Student: One aspartate, on a helix of this HTH marR-type domain-containing protein, is hydrogen-bonded to a stretch of the starting nanobody's backbone. How do we judge swaps around it and across the site?

Target: MNCSLEQETLLILLKNISNQLKPKFERCTGISSSRYVLLYHLYLHEEVTQSHLQKAIHIDSAAVTRHLKQLEADGLVSRRRNPDDHRETFVRLTEQGLTHIANFKQDRNQFLHQMILDFSEEEVAMMTDMLTRMQFNLKDL

Starting nanobody: QLQLVESGGGLVQAGGSMRLSCAASRNIGGFWLGWHRQAPGKQRELVAKIGQVTTSYADSVKGRFTISRDNTKNTVYLQMNSLKVEDTAVYYCAAEEYYLNLDYWGQGTQVTVSS

The predicted pose of the binder on its target:
């Protein structure tokens, strides 16, 4: 099997974009990308179990636990034990957490606007389809 | 969290057409959607899938089947034309969420193509 130069270039570009995204997103928005993804997931899904978050998010499970403890200490999430299964912890956004996400929207939008500057709506949609296909393929490895 | 309900299956003669529908319990805008099928004694296989703008089809159905989605109705469709006996199977609607490692499946609908 021969890897094309274009395939190798794609792999390197994905790595470089990922490495640049993390610190630049944090500089622009004031929140790490890992914490943002956790808050946004809770925003979309309201209340989920901690084990669900650890499975669903593509970051280390220990890191998820640390971020949740920090977010709880900051008053942005609340955690409650399932009374029917003491091994299970429910996680949700607080009112302060919802307000916090709303305040990030402007900075996030400015970051995204710059990142996809001069892309058409069709280009963004096609790129989204291509990246999710790649993500799905990685699931099988 | 996401329920998928297929409808539109049944008995059809070879050469005929049929449209399957899959109703989702909530907004499908963050999902890749697809149809799979399983014939008796066979492995389940992908028939068609659709993203935001991209569609893809199994070689065996290309040119005969068309997948489409209507995000305002939270519904995905499979238009099946020029049906063959080999298309007889249980057809399943499936969804893969963009942001998460979560897959959702419907219960399936039987399609039977008689000669």
């Amino acid at each position: 099997m021969n890897c094309s130069l274009e395939q190798e270039t794609l792999l390197i570009l994905l790595k470089n974009i990922s490495n640049q995204l993390k610190p630049k997103f944090e500089r622009c928005t004031g929140i790490s990308s890992s914490r943002y993804v956790l808050l946004y997931h809770l925003y979309l899904h309201e209340e989920v179990t901690q084990s669900h978050l650890q499975k669903a998010i593509h970051i280390d499970s220990a890191a998820v636990t640390r971020h949740l403890k920090q977010l709880e200490a900051d008053g942005l999430v609340s955690r409650r034990r399932n009374p029917d299964d003491h091994r299970e912890t429910f996680v949700r956004l607080t009112e302060q957490g919802l307000t916090h996400i709303a305040n990030f929207k402007q900075d996030r939008n400015q970051f995204l606007h710059q990142m996809i500057l001069d892309f058409s709506e069709e280009e963004v949609a096609m790129m989204t389809d291509m990246l999710t296909r790649m993500q799905f393929n990685l699931k099988d490895l | 969290q996401l329920q998928l309900v297929e409808s539109g299956g049944g008995l059809v003669q070879a050469g005929g057409s049929m449209r399957l529908s899959c109703a989702a319990s909530r907004n499908i805008g963050g999902f890749w959607l697809g149809w799979h099928r399983q014939a008796p004694g066979k492995q389940r296989e992908l028939v068609a899938k659709i993203g935001q703008v991209t569609t893809s089809y199994a070689d065996s159905v290309k040119g005969r089947f068309t997948i489409s989605r209507d995000n305002t109705k939270n519904t995905v469709y499979l238009q099946m034309n020029s049906l063959k006996v080999e298309d007889t199977a249980v057809y399943y609607c499936a969804a893969e969420e963009y942001y998460l490692n979560l897959d959702y499946w419907g219960q399936g609908t039987q399609v039977t193509v008689s000669s």

Tutor: Every binding verdict and structure here is computed, not measured. That aspartate is target D129; numbering is sequential along each chain, with no antibody scheme. Each design is compared with the parent, the best so far.

Student: In the binder's CDR3, Y98 rests on target T128 and T132, with a backbone hydrogen bond to Q135. What does Y98→M do?

Tutor: Predicted binding is reduced. The complex cannot be modelled reliably, so the new contacts are unknown. In this parent, the ring may provide support that methionine cannot.

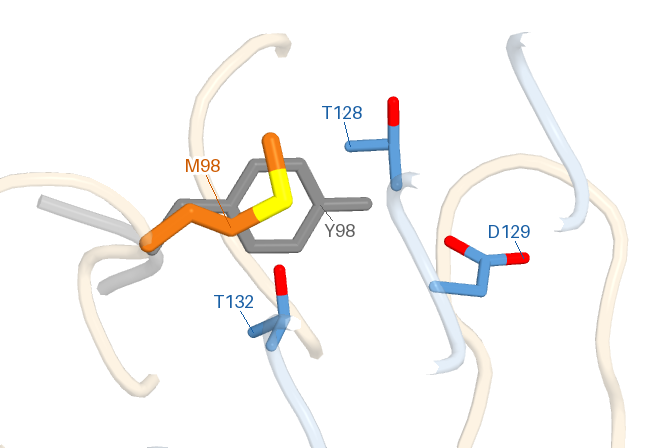
Y98→M near target T128, D129 and T132, with the old side chain gray, the new one orange and target residues blue. These views use one predicted model apiece and draw its polar contacts as dashes; only those that persist from model to model count as bonds in the text.

Student: Q52 in CDR2 touches target A125 and D129, and its backbone bonds to D129. What about Q52→L?

Tutor: It is a poorer predicted binder, with no dependable placement. Leucine removes a polar amide, but whether that causes the loss is unclear.

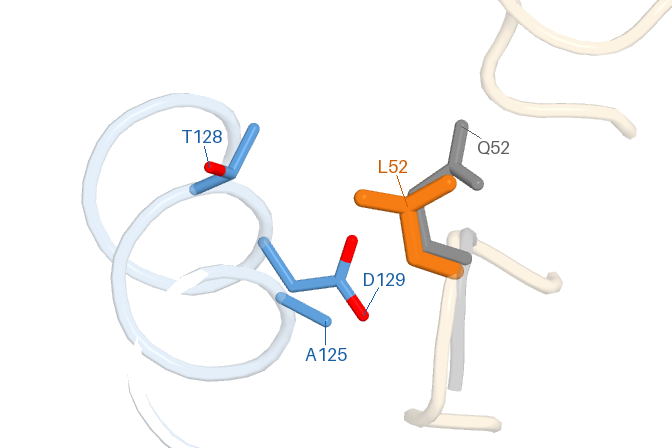
Q52→L beside target A125, T128 and D129.

Student: E96 in CDR3 lies against target F136. How does E96→M fare?

Tutor: That design is inferior by the score, and its docking is uncertain. Methionine usually suits an aromatic neighbour, so the lost charge may matter, perhaps because target K139 is nearby.

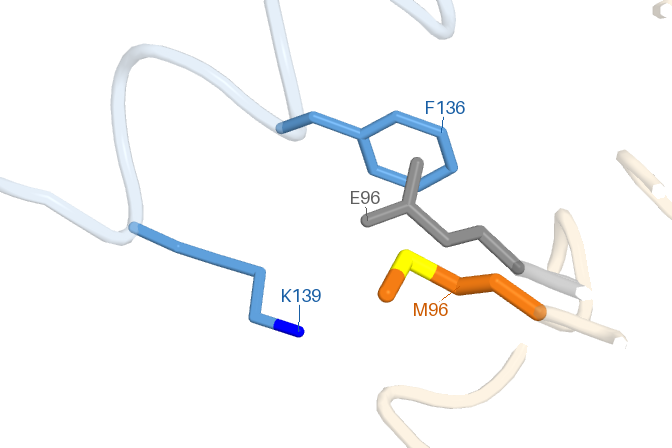
E96→M with target F136 and K139.

Student: N101 in CDR3 hydrogen-bonds to target H58. And N101→R?

Tutor: The swap is predicted to weaken binding. No trustworthy structure emerges, but a long, positive side chain might sit badly near target K55 and K139.

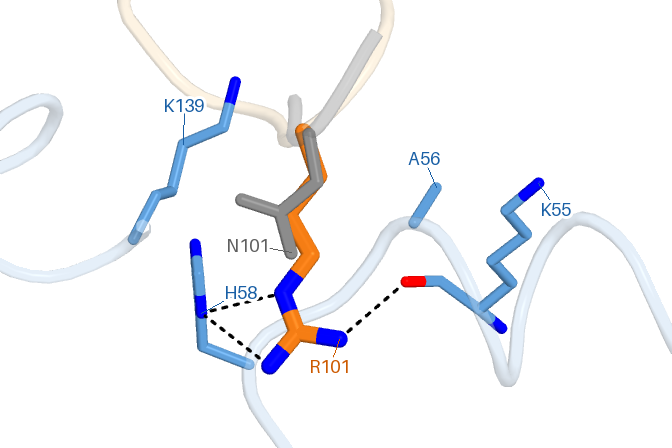
N101→R among target K55, A56, H58 and K139.

Student: Back at binder Q52, against target A125 and D129, what happens with Q52→Y?

Tutor: Predicted binding is reduced, and the binder's position is unresolved. A rigid aromatic ring may be too bulky where the backbone approaches D129.

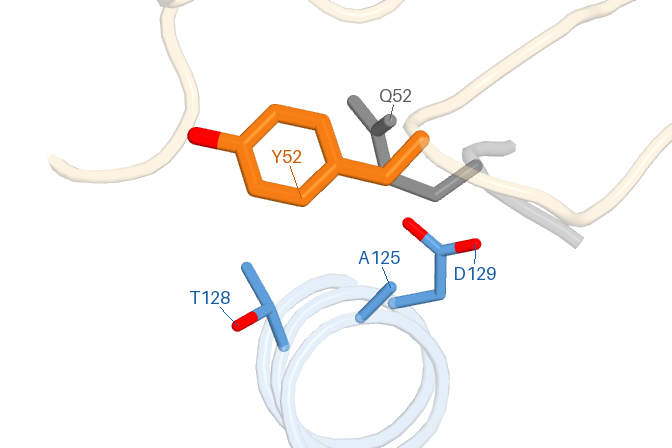
Q52→Y beside target A125, T128 and D129.

Student: E96→D keeps the charge of the binder residue touching target F136, but shortens it. What follows?

Tutor: A poorer predicted binder, with no reliable contacts to inspect. Charge alone seems insufficient; glutamate's reach probably counts too.

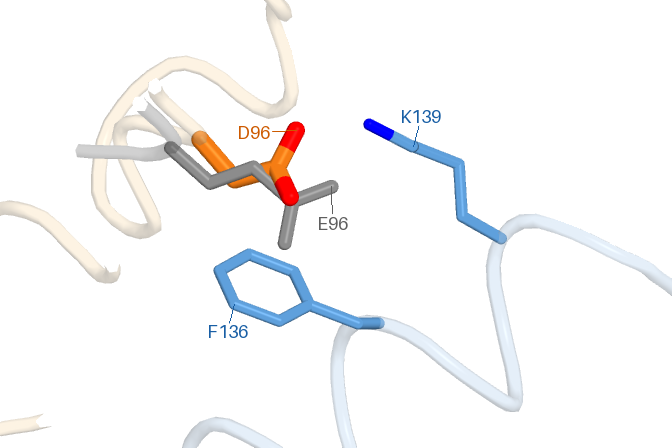
E96→D with target F136 and K139.

Student: W32 in CDR1 covers target D129 and R133 and hydrogen-bonds to T132. What does W32→R give?

Tutor: It is inferior by the score and has no convincing bound arrangement. Arginine could in principle pair with D129, but it gives up a broad ring and may repel R133.

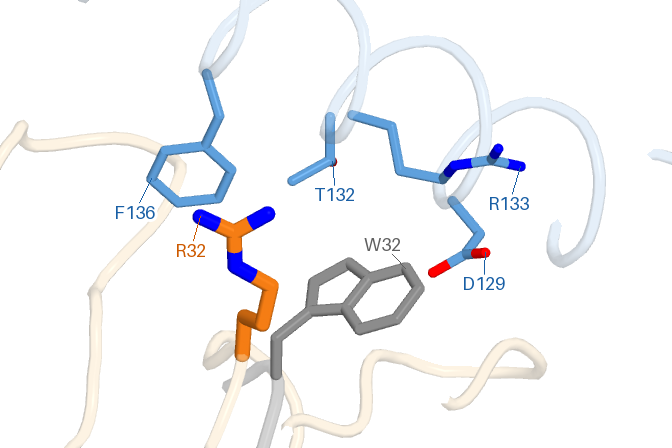
W32→R near target D129, T132, R133 and F136.

Student: Consider V53→I/E96→L/N101→K. In CDR2, V53 touches target A125 and M126, its backbone bonding to D129. Binder E96 and N101 meet target F136 and H58, respectively.

Tutor: Together they are predicted to weaken binding. The geometry is uncertain and no single swap can be blamed, though removing an acid and adding a base near target K139 could be unfavourable.

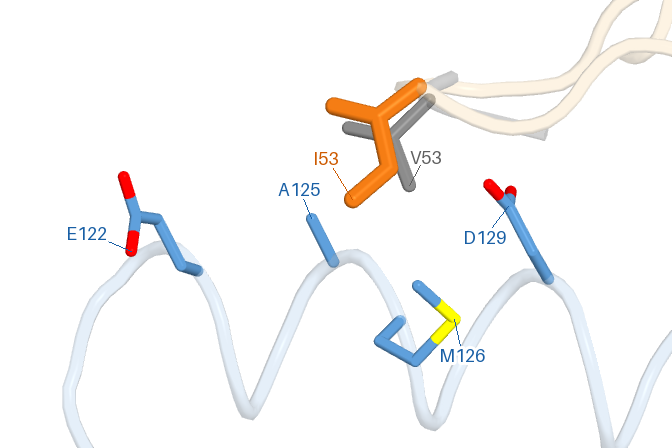
V53→I with target E122, A125, M126 and D129.

Student: Y99 in CDR3 only grazes target L44 and H58. What about Y99→H?

Tutor: Predicted binding is reduced, so the starting nanobody remains the parent. The new complex is poorly defined, and such light original contacts don't explain the loss.

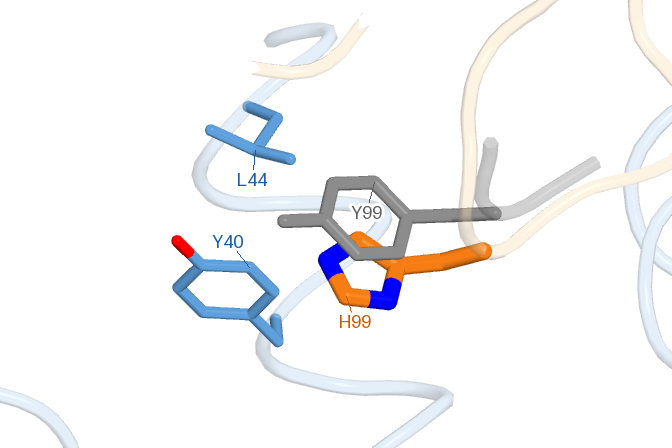
Y99→H near target Y40 and L44.

Student: T54 in CDR2 sits against target D129, bonding through both backbone and hydroxyl. How does T54→Y compare?

Tutor: Predicted binding is essentially unchanged, and the parent stays. Tyrosine keeps the backbone bond and D129 contact and reaches target R133. However, the hydroxyl bond disappears, as does binder W32's bond to target T132. Gains and losses may cancel.

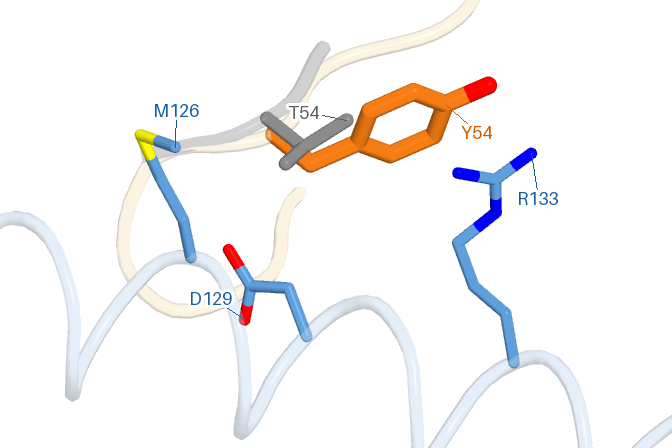
T54→Y beside target M126, D129 and R133.

Student: L100 in CDR3 nestles against target H41, H45 and A56. What does L100→F do?

Tutor: Predicted binding is improved, making this the parent. Phenylalanine keeps H41 and A56 and exchanges H45 for I57, while binder N101 gains contact with A56. The larger, flat ring probably fills this partly nonpolar patch more fully.

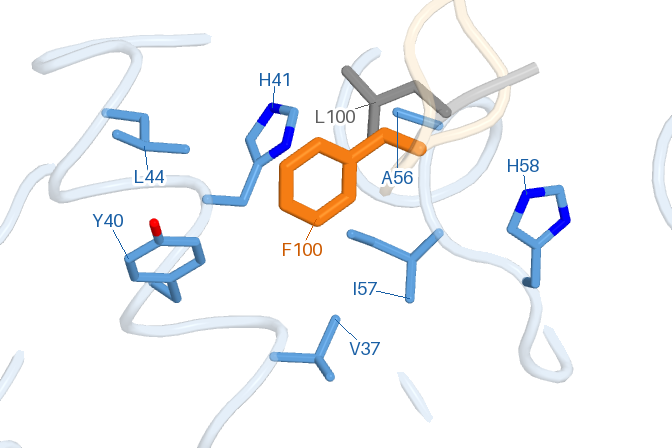
L100→F among target residues including H41, A56 and I57.

Student: Now take Q52→L/T54→I/Y99→V. In this parent, binder Q52 touches target A125, T54 touches and hydrogen-bonds to D129, and both backbones bond to D129. Binder Y99 skims target Y40 and H58.

Tutor: The combination is superior by the score, and all three swaps carry forward. L52 lies across target A125, T128 and D129, and I54 across M126, D129 and R133, with both backbone bonds intact. V99 just brushes H58. Elsewhere, binder Y98 gains a hydrogen bond to D129 and F100 reaches target Y40. Binder W32 leaves R133 and trades its T132 hydrogen bond for packing.

Nonpolar side chains may cover the helix better around those backbone bonds, but no swap earns individual credit. Q52→L alone is unfavourable in the starting nanobody, so its surroundings seem to matter.

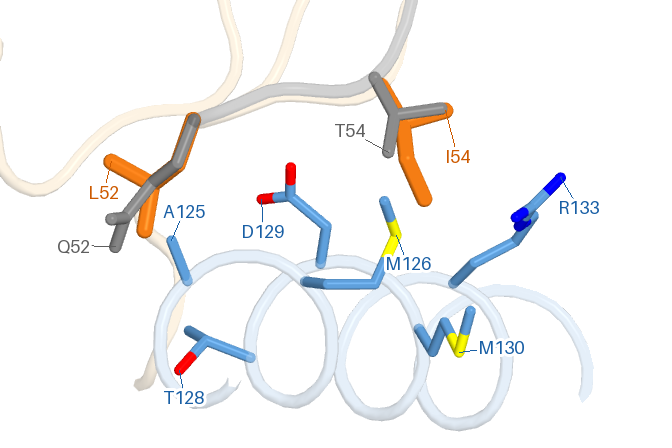
Q52→L/T54→I along target A125, M126, T128, D129, M130 and R133.

Student: L102 in CDR3 contacts target H52 and A56. What comes of L102→E?

Tutor: A better predicted binder, which becomes the parent. Glutamate retains both contacts and adds hydrogen bonds to target H41 and H52. Binder Y98 also settles against target D129, and F100 against V37. Histidines can donate hydrogen bonds to a carboxylate, which probably explains the advantage over leucine.

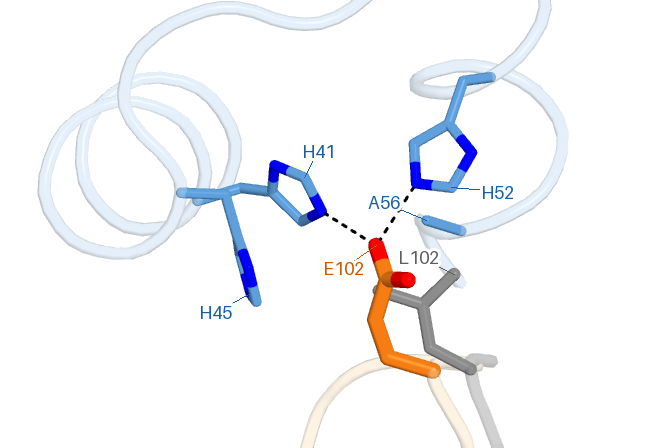
L102→E with target H41, H45, H52 and A56.

Student: What about K49→N/L52→F/F100→N? In CDR2, K49 lightly meets target F136, while L52 spans A125, T128 and D129 with its backbone bond. Binder F100 contacts target V37, Y40, H41 and I57.

Tutor: Predicted binding is greatly reduced, and no credible complex results. A small polar residue at 100 could forfeit the ring's packing, and phenylalanine at 52 could crowd the helix, as tyrosine may. The three effects cannot be separated.

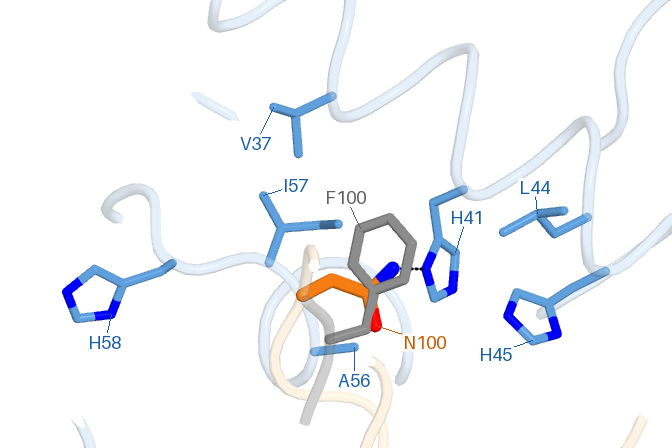
F100→N among target residues including V37, H41 and I57.

Student: Binder W32 now rests on target D129, T132 and F136. How does W32→Q fare?

Tutor: It is inferior by the score. Glutamine makes only glancing contact with T132, and binder Y98 loses its packing against D129. Taken with the arginine result, this suggests that tryptophan's broad surface is what suits this spot.

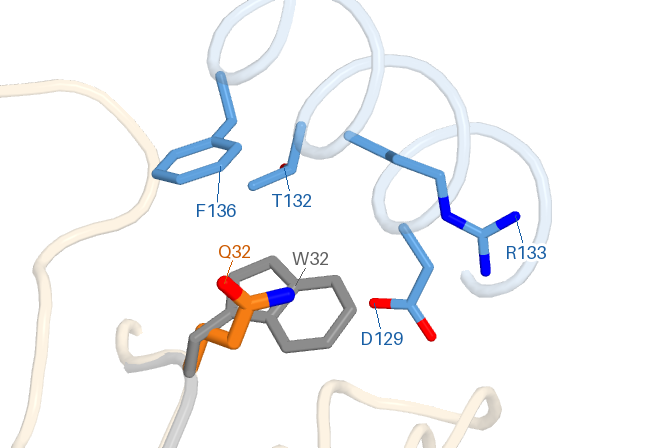
W32→Q near target D129, T132, R133 and F136.

Student: Binder I54 touches target M126, D129 and R133, with a backbone bond to D129. And I54→D?

Tutor: The swap is predicted to weaken binding. Aspartate keeps the backbone bond and forms a salt bridge with R133, but loses M126 and puts negative charge against D129. Repulsion and lost packing probably outweigh the bridge.

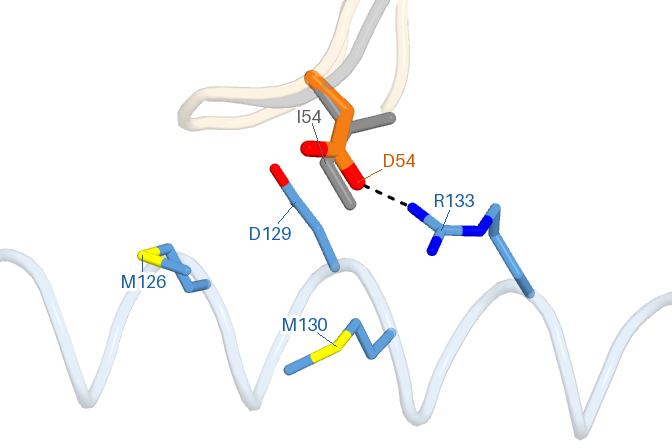
I54→D beside target M126, D129, M130 and R133.

Student: Binder Y98 now contacts target T128, D129 and T132, hydrogen-bonding to D129 and, through its backbone, to Q135. What does Y98→M do in this parent?

Tutor: Predicted binding is improved, and the swap is kept. Methionine retains only the T132 contact and the backbone bond to Q135, so contacts don't explain the gain. The same swap is unfavourable in the starting nanobody; perhaps the intervening swaps make the ring dispensable.

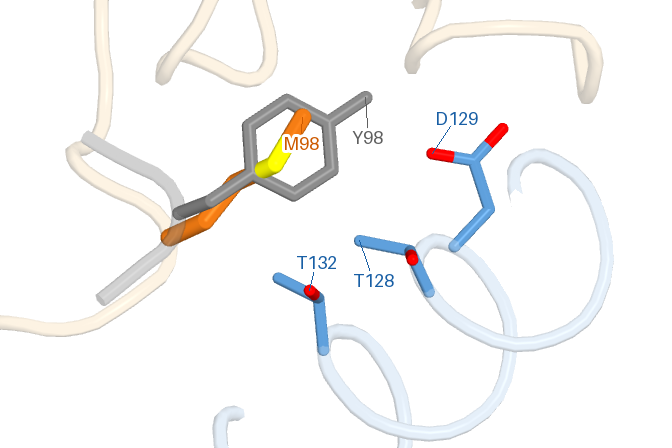
Y98→M near target T128, D129 and T132.

Student: Which design is best overall?

Tutor: That one, carrying Q52→L/T54→I/Y98→M/Y99→V/L100→F/L102→E. It is a far better predicted binder than the start, with a confidently modelled interface.

Its sequence: QLQLVESGGGLVQAGGSMRLSCAASRNIGGFWLGWHRQAPGKQRELVAKIGLVITSYADSVKGRFTISRDNTKNTVYLQMNSLKVEDTAVYYCAAEEMVFNEDYWGQGTQVTVSS

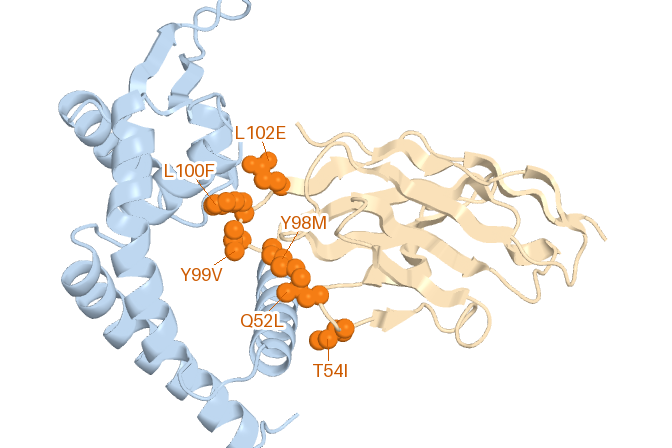
The whole final complex, with the target pale blue, the binder pale orange and side chains that differ from the start as orange spheres.

Student: So what does this target want from a binder?

Tutor: Along the helix bearing target D129, the predictions favor backbone hydrogen bonds to that aspartate from binder positions 52 to 54, with aliphatic L52, V53 and I54 covering the surrounding surface. Binder W32 supplies a broad ring over target D129, T132 and F136. Position 98 bonds through its backbone to target Q135, with methionine preferred only in the later parent. Position 96 suits glutamate, which in the final model touches target F136 and forms a salt bridge with K139.

On the histidine-rich side, they favor aromatic F100 against target V37, Y40, H41 and I57, and acidic E102 bonding to H41 and H52. Between those two, the small, neutral N101 bonds to target K139 and the backbone at K55 and A56. Binder E97 and framework Q1 bond to target H45, though neither is tested by a swap.

The predictions argue against an acid at 54, a positive charge at 101, an aromatic ring at 52, flexible polar replacements for W32, and shortening or neutralizing E96. A small polar residue at 100 is also suspect, although that evidence comes only from a combined design.